Scientist: The target is an Enterococcus protein of the NAD dependent epimerase/dehydratase family, or possibly one domain of it. The site spans helices and neighbouring loops, and the binder is an antibody Fv, numbered sequentially along each chain.

The target sequence is MNKRVVIFGGSGFVGQSIAKQLATAEYQVISISRSGKPKQVEPWMEQVTWVRADVFTPTDWQEHVKSGDVLIDAIGLLVENKAKQLTYQRYHYELVKLMVASLGSSQPDLFIYVSAAHGLPFHQGYLYWKKQAEAFLEKQSFPVAFIKPSLLYGEGRKYSRAMARMILFSKKLPIIQQALTPIKPQPVEKVGVAVQQAIKQSLKGDRYES

The starting design is VH: EVQLVESGGGLVQPGKSLKLSCEASGFTFSDYNMHWVRQAPGRGLESVAYIFKRSTKIKYADAVKGRFTVSRDNAKNLLFLQMNILKSEDTAMYYCARRPGRRLYWGQGTMVTVSS VL: DIQMTQSPSSLPASLGDRVTINCQASQDIYGAVNWYQQKPGKAPKLLIYYANKLEDGVPSRFSGSGSGRDSSFTISSLESEDIGSYYCQQGSELPLTFGPGTKLEIK

In silico complex, binder last:
């Protein structure tokens, strides 16, 4: 049996990179997201189990999580909308607490949290609440891995590709390089690769213990 | 029958070292997360160390961090606690505990007395 | 670390009494509380897990409840074999922490 991986937010920008990487590597990939299967279908998506569920309603998704699973939280909020309760505290921190509380007696083999390398300009609290989620996860009994991307770009975010190109070009200028040093644009595909590497490293320990 | 049998306790002087062992039987040891928990005479229970089934996550109580090392040998069904730089406040009954889910099943303990 | 408090610290009771022990965590633990019995000279024994689930082989006179930060443990009709110390324990976060214990004594 192939290792089961459950991706919360697998239909989103980051989540699809992770799902594609892992489905291609022959993991059993389950995605839990509000929208379910993406509308723009690609061949690798046929290998994924797409569950349409509200992650804030654990009874929608709890039966899809089993002991020994690798859990991946790819849910993130880029821009707040407080009128719609779209806040960094709720989506980066409180949701993680709800996920863990909702596991009951299920014990994952690994929890991967997509965090962040740095804050966002003019978006107070983005990194703070991701750091609070990291601190919370470190106290759990299961191993955790944190993937800390900077500015992500890719096919699903045309605006982000243009911005990444401008930042990479601007960093070649000595005066500007220091001001942009914390921002390291990267293709979203690198997140999927990093996730797979974290899974391989975590699971290898079990096979080679003596 | 599920059993956890601790050994290696005894009387030691402050500053010395001691290694505890716990031998597990009657269950698949490599499937279970393990704890060391201690109880000073006449006192309550205190977590000492935690180790995940693959040894990929380990946690220590603040009082023992840097002095104690937990390890496991899944092939031999053994859990270990290496205790270095022992202090009088480390005097306690030490229990090996198996953790299915979020609860504990306990061995019978081994007594460690740190006295000059 | 999650601090656990427990009351009463000592509980004299008569055979047949209904006995209740309370436990409070310093933060929400979402029902991740367990109850252990420890008889003198013996290791702790699990009685109740996840606030209200009875461990196999444990008599039905034992029960538990809990929500948020608060939990309780009840013996519906005390028997002589129930003498010992009782501990609550949170399983929500590492390190696992225990209440200070309740010594149950027969009057």
């Amino acid at each position: 049996m192939n290792k089961r991986v459950v991706i919360f937010g697998g239909s989103g920008f980051v989540g699809q990179s992770i799902a594609k990487q892992l489905a291609t590597a022959e993991y059993q990939v389950i995605s839990i997201s509000r929208s379910g299967k993406p509308k723009q279908v690609e061949p690798w998506m046929e290998q994924v189990t797409w569950v349409r569920a509200d992650v804030f309603t654990p009874t929608d998704w709890q039966e899809h999580v089993k002991s020994g699973d690798v859990l991946i939280d790819a849910i993130g909020l880029l821009v707040e909308n407080k009128a719609k309760q779209l806040t960094y505290q709720r989506y980066h921190y409180e949701l993680v607490k709800l996920m863990v509380a909702s596991l009951g007696s299920s014990q994952p083999d690994l929890f991967i949290y997509v965090s962040a390398a740095h804050g966002l300009p003019f978006h107070q609290g983005y990194l703070y609440w991701k750091k609070q989620a990291e601190a919370f996860l470190e106290k759990q009994s299961f191993p955790v891995a944190f993937i800390k991307p900077s500015l992500l770009y890719g096919e699903g975010r045309k605006y982000s590709r243009a911005m990444a190109r401008m930042i990479l070009f601007s960093k070649k200028l000595p005066i500007i390089q220091q001001a942009l040093t914390p921002i390291k644009p990267q293709p979203v595909e690198k997140v999927g690769v990093a996730v797979q590497q974290a899974i391989k490293q975590s699971l290898k320990g079990d096979r080679y213990e003596s | 029958e599920v059993q956890l049998v601790e050994s290696g306790g005894g009387l030691v002087q402050p500053g010395k070292s001691l290694k505890l062992s716990c031998e597990a039987s009657g269950f698949t040891f490599s499937d279970y997360n393990m704890h060391w928990v201690r109880q000073a005479p006449g006192r309550g229970l205190e977590s000492v160390a935690y180790i995940f089934k693959r040894s990929t996550k380990i946690k220590y109580a603040d009082a023992v961090k840097g002095r104690f090392t937990v390890s496991r040998d899944n092939a031999k069904n053994l859990l270990f606690l290496q205790m270095n730089i022992l202090k009088s406040e480390d005097t306690a009954m030490y229990y090996c505990a198996r953790r299915p889910g979020r609860r504990l099943y306990w061995g019978q303990g081994t007594m460690v007395t740190v006295s000059s | 670390d999650i601090q656990m408090t427990q009351s009463p610290s000592s509980l004299p009771a008569s055979l047949g009494d209904r006995v209740t022990i309370n436990c409070q965590a310093s933060q929400d633990i979402y029902g991740a509380v367990n109850w252990y019995q420890q008889k003198p000279g013996k290791a702790p024994k699990l009685l109740i897990y996840y606030a209200n689930k009875l461990e196999d082989g444990v008599p039905s006179r034992f029960s538990g409840s809990g929500s948020g930060r608060d939990s309780s443990f009840t013996i519906s009709s005390l028997e002589s074999e129930d003498i010992g110390s009782y501990y609550c324990q949170q399983g929500s976060e590492l390190p696992l922490t225990f209440g200070p214990g309740t010594k149950l004594e027969i009057k």

Colleague: The structures are models, so every effect on binding is a prediction, not a measurement. At the start, heavy CDR-H2 meets target D109, D206 and the stretch from L137 to P143. The light chain touches target A101, G104 and K139 through S141.

Scientist: What does heavy F52→P/R102→Y do?

Colleague: It ranks far worse than the start, with no reliable pose. Heavy F52 lies against target D109, F142 and P143, whereas R102 in CDR-H3 only grazes V100 and G104. Proline removes an aromatic ring and constrains the backbone, but either mutation could be responsible.

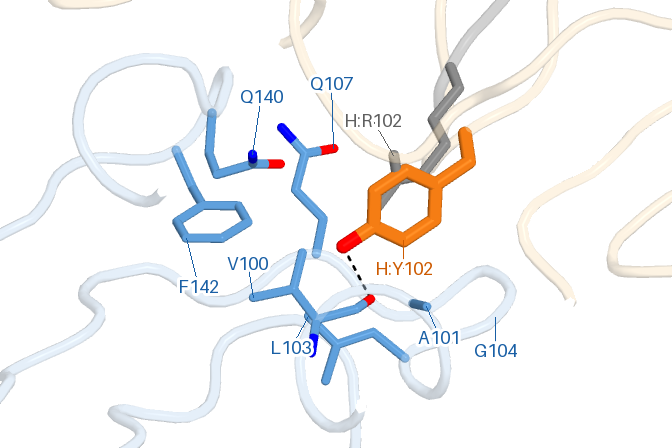
Heavy R102→Y near target V100, G104 and Q107, with the old side chain gray, the new one orange and target residues blue. Here and below, any dashes link polar atoms that lie close in one sampled model; the text goes by what most predictions agree on, which may be fewer bonds.

Scientist: And heavy Y50→I/R99→S?

Colleague: Predicted binding is essentially unchanged, so the start remains the incumbent. Heavy Y50 loses its packing and hydrogen bond at target S141, and position 99 loses a faint touch there. The pose shifts, letting heavy N33 bond to the S141 backbone and K57 form a salt bridge with target E138, which may compensate.

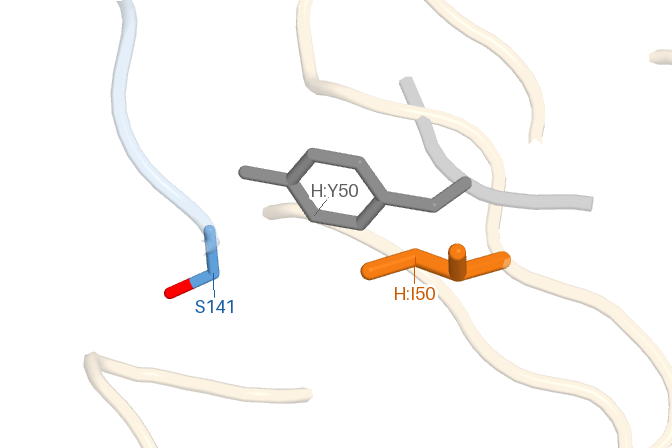
Heavy Y50→I beside target S141.

Scientist: How about heavy T56→S with light L94→G?

Colleague: That is computed to be highly unfavorable, and the pose becomes uncertain. Heavy T56 only brushes target P143 and S202, but light L94 in CDR-L3 rests on Q140 and S141 and bonds backbone to backbone with K139. Glycine may remove that packing and loosen the loop.

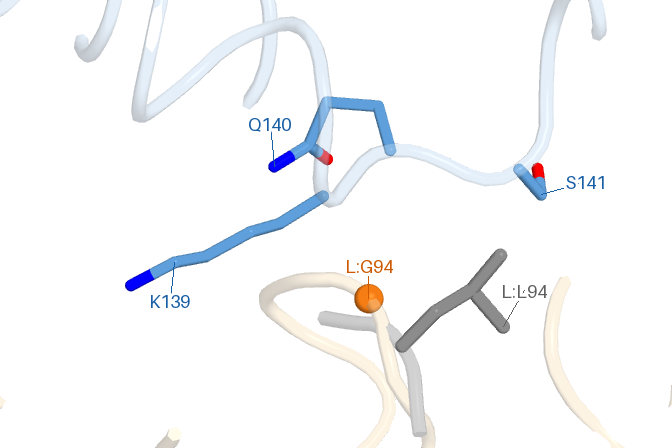
Light L94→G by target K139, Q140 and S141, with the variant laid onto the earlier pose.

Scientist: What happens with heavy Y50→S/T56→G?

Colleague: Predicted binding is greatly reduced, with no dependable pose. Isoleucine at heavy 50 is tolerated in the earlier pair, so losing the tyrosine's bond to target S141 seems insufficient to explain this. Serine may be too small, or T56 may help shape CDR-H2.

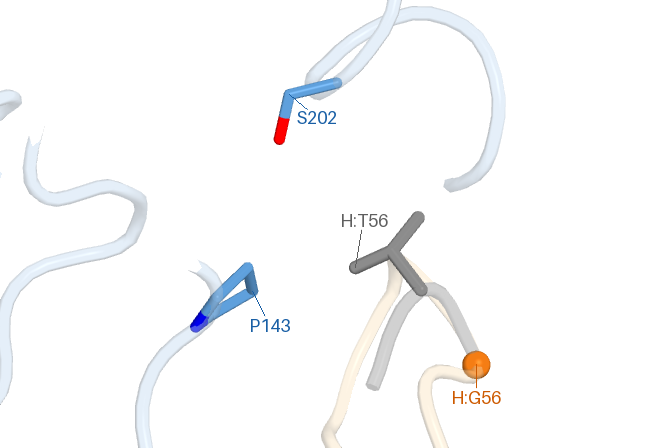
Heavy T56→G near target P143 and S202, with the variant laid onto the earlier pose.

Scientist: And heavy S55→N/R102→G?

Colleague: This variant ranks far worse and has no trustworthy pose. Heavy S55 has no lasting target contact and R102 only marginal ones, so the contacts don't explain it.

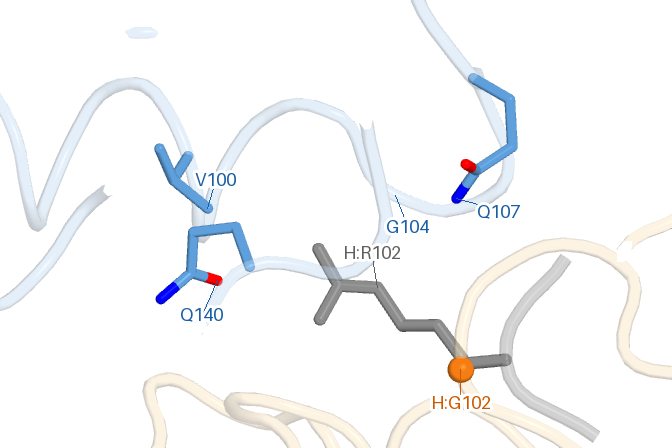
Heavy R102→G near target V100, G104, Q107 and Q140.

Scientist: What about light Y50→D/E93→D?

Colleague: Predicted binding is improved, making this the incumbent. Light D93 still lies against target K139 and adds a hydrogen bond to Q140, perhaps because the shorter side chain places its carboxylate suitably. Light 50 in CDR-L2 gives up its packing on target G104, and heavy R102 takes that over.

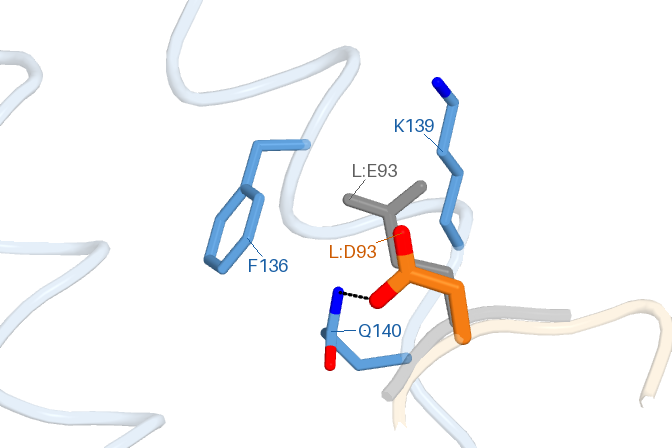
Light E93→D beside target F136, K139 and Q140.

Scientist: From there, heavy F52→Y/R102→T?

Colleague: The pair is computed to be strongly unfavorable. Heavy Y52 keeps target F142 and P143 and gains a hydrogen bond to the P108 backbone, but no longer packs against D109. T102 loses target G104, probably for lack of reach, and light D93 loses its bond to Q140.

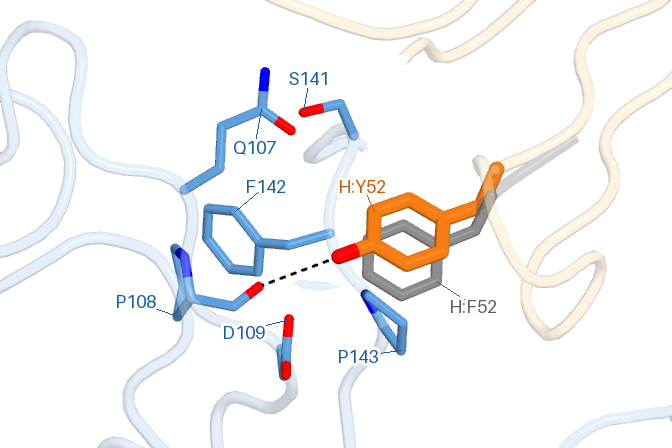
Heavy F52→Y among target P108, D109, F142 and P143.

Scientist: How does heavy R54→E/R99→Q fare?

Colleague: Far worse in rank. Heavy R54 forms a salt bridge with target D109, while E54 only skims G205 and D206, whose acidic neighbourhood plausibly repels it. Heavy Q99 gains a hydrogen bond to target S141, but the pose moves and heavy Y50 loses that residue.

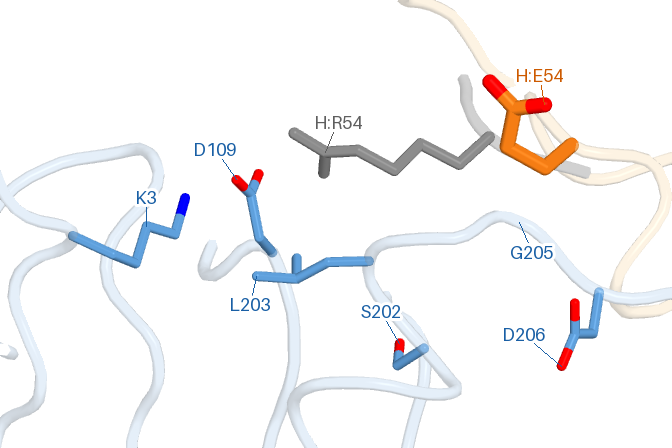
Heavy R54→E near target K3, D109 and D206.

Scientist: And heavy R54→K/K57→R?

Colleague: Predicted binding is reduced, although both charges are kept. Heavy K54 forms salt bridges with target D109 and D206, and R57 retains the lysine's hydrogen bonds to the backbone of L137, E138, Q140 and F142. The contacts offer no clear reason for the drop.

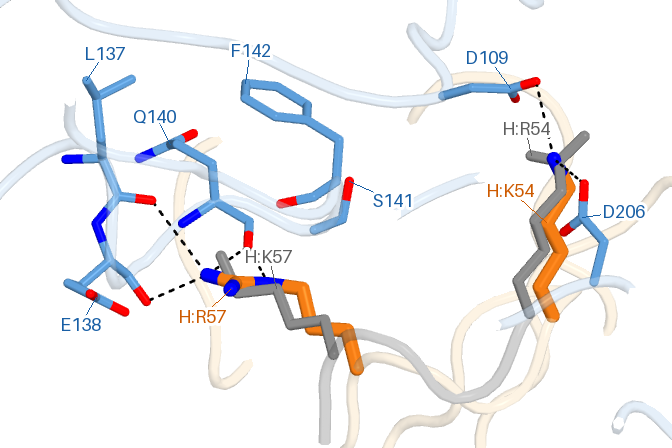
Heavy R54→K/K57→R with target D109, D206, L137, E138, Q140 and F142.

Scientist: What comes of light A32→V/S92→F?

Colleague: It ranks better and becomes the incumbent. Light S92 scarcely reaches target Q140, whereas F92 settles against V100, A101 and F136. Covering that nonpolar patch with a ring is the likeliest gain, though V32, with no persistent contact here, could help indirectly. Light Y30 also gains packing on target K97.

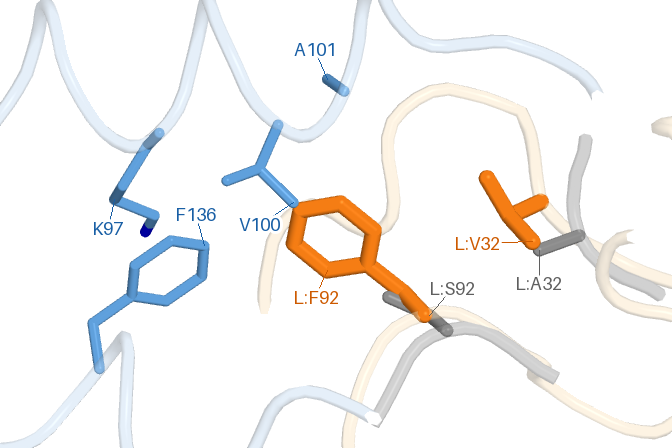
Light A32→V/S92→F by target K97, V100, A101 and F136.

Scientist: Then light G31→N/D50→Y?

Colleague: Predicted binding stays about the same, and the incumbent stands. Neither old residue holds a contact. Light N31 brushes target A101, and Y50 packs against G104 and bonds to its backbone. Heavy N33 loses its bond to target Q107, possibly offsetting those gains.

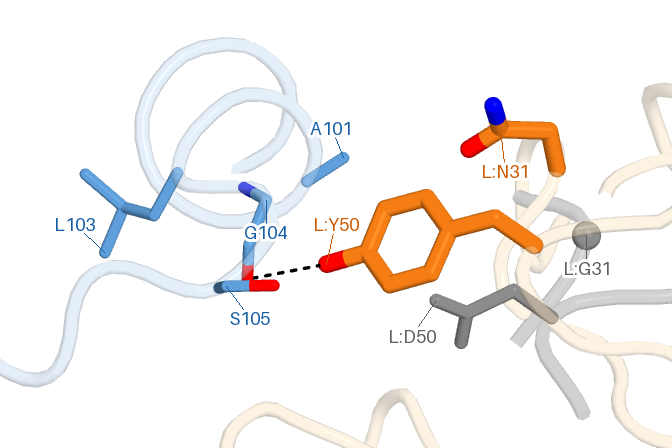
Light G31→N/D50→Y near target A101, G104 and S105.

Scientist: And heavy F52→L/R54→K?

Colleague: That is computed to be unfavorable. Heavy L52 trades target D109, F142 and P143 for S141, and K54 lacks the arginine's salt bridges to D109 and D206 in the shifted pose. Both variants with this lysine rank worse, hinting that charge alone is insufficient, though neither isolates it.

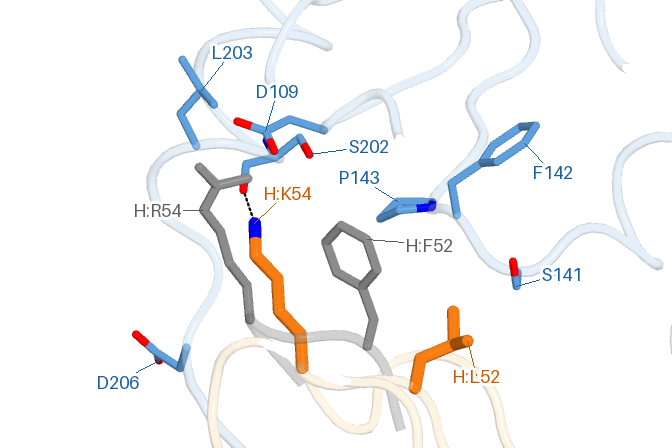
Heavy F52→L/R54→K near target D109, S141, F142, P143 and D206.

Scientist: What about heavy R99→N with light D93→W?

Colleague: It ranks level with the incumbent, which stays. Light W93 keeps target K139 and adds packing on F136 but gives up the hydrogen bond to Q140, perhaps an even trade. Heavy 99 loses only glancing contacts with target Q107 and S141.

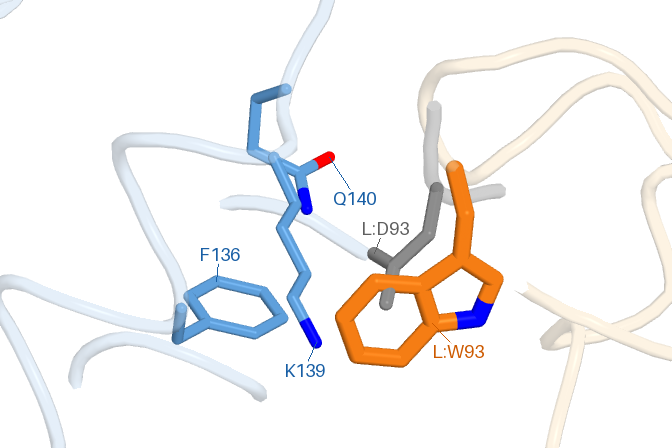
Light D93→W beside target F136, K139 and Q140.

Scientist: How does heavy N33→Y/K57→R do?

Colleague: Predicted binding is sharply reduced. Heavy 33 in CDR-H1 loses its hydrogen bond to target Q107, and R57 bonds only to the backbone of E138. Arginine keeps the lysine's full network in the earlier pair, so the bulky Y33 may be disturbing the fit. Heavy Y50 also leaves target S141.

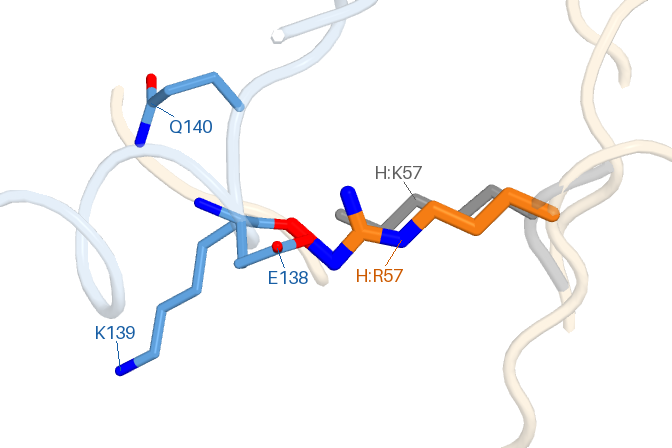
Heavy K57→R by target E138, K139 and Q140, with the old binder laid onto the new pose.

Scientist: And light G31→N/D93→E?

Colleague: This is computed to be favorable and is the new incumbent. Light E93 exchanges the bond to target Q140 for a salt bridge with K139 and packing on F136, while N31 grazes A101. Heavy R102 also bonds to the target G104 backbone. Glutamate at light 93 is the starting residue, so its value may depend on changed neighbours such as F92.

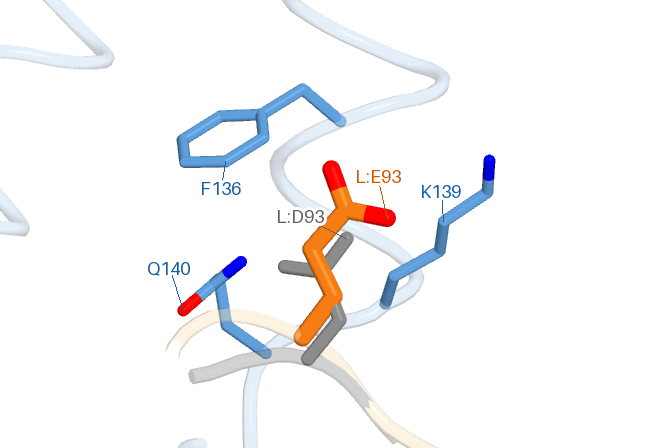
Light D93→E beside target F136, K139 and Q140.

Scientist: What does heavy F52→N/R102→L give?

Colleague: It ranks worse. Heavy N52 loses the ring's packing on target F142 and P143. L102 has no side-chain donor to replace the arginine's hydrogen bonds to the backbone of A101 and G104. Either loss could account for the result.

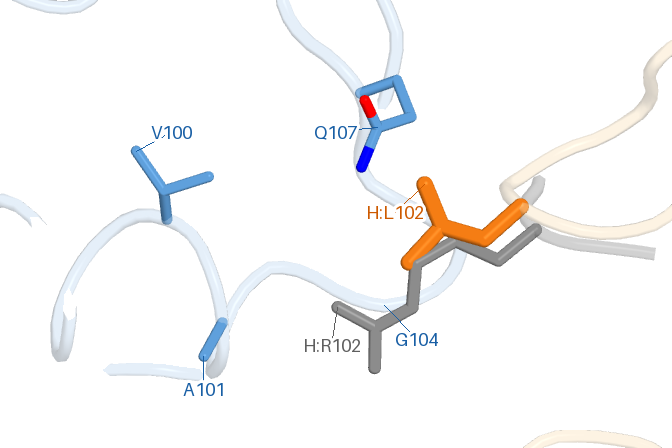
Heavy R102→L near target V100, A101, G104 and Q107.

Scientist: Which design is best overall?

Colleague: The incumbent, carrying light G31→N/A32→V/Y50→D/S92→F, with light E93 restored and the heavy chain untouched. It ranks far better than the start, and its interface is predicted with confidence.

Its sequence is VH: EVQLVESGGGLVQPGKSLKLSCEASGFTFSDYNMHWVRQAPGRGLESVAYIFKRSTKIKYADAVKGRFTVSRDNAKNLLFLQMNILKSEDTAMYYCARRPGRRLYWGQGTMVTVSS VL: DIQMTQSPSSLPASLGDRVTINCQASQDIYNVVNWYQQKPGKAPKLLIYDANKLEDGVPSRFSGSGSGRDSSFTISSLESEDIGSYYCQQGFELPLTFGPGTKLEIK

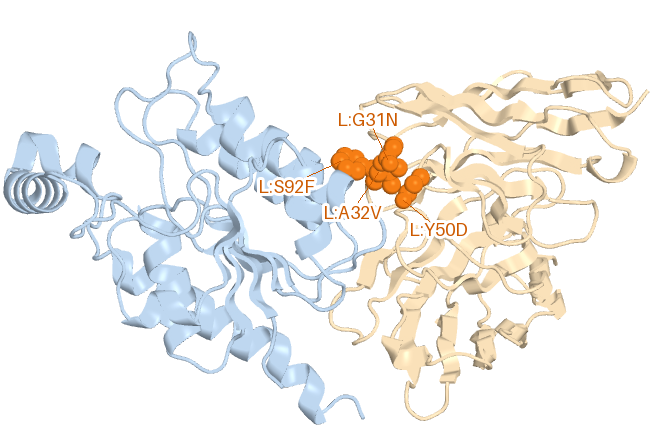
The final complex, with the target pale blue, the binder pale orange and side chains that differ from the start as orange spheres.

Scientist: So what does this target want from a binder?

Colleague: The predictions favor aromatic rings on its nonpolar surfaces: heavy F52 on target F142 and P143, light F92 on K97, A101 and F136, and light Y30 on K97, L98 and A101. They favor complementary charges, with heavy K53 and R54 at target D109, R54 also at D206, and light E93 at K139. The exposed target backbone suits hydrogen-bond donors, with heavy K57 and K59 around E138 and heavy R102 at A101 and G104. Light L94 and heavy Y50 hold target S141, and the small, polar heavy N33 meets Q107.

Heavy 99 and light 50 and 93 appear more tolerant. The predictions argue against an acid at heavy 54, bulk at heavy 33, glycine at light 94, and replacing heavy F52, T56, K57 or R102, even conservatively. Since every mutation comes paired with another, these preferences for single positions remain inferences.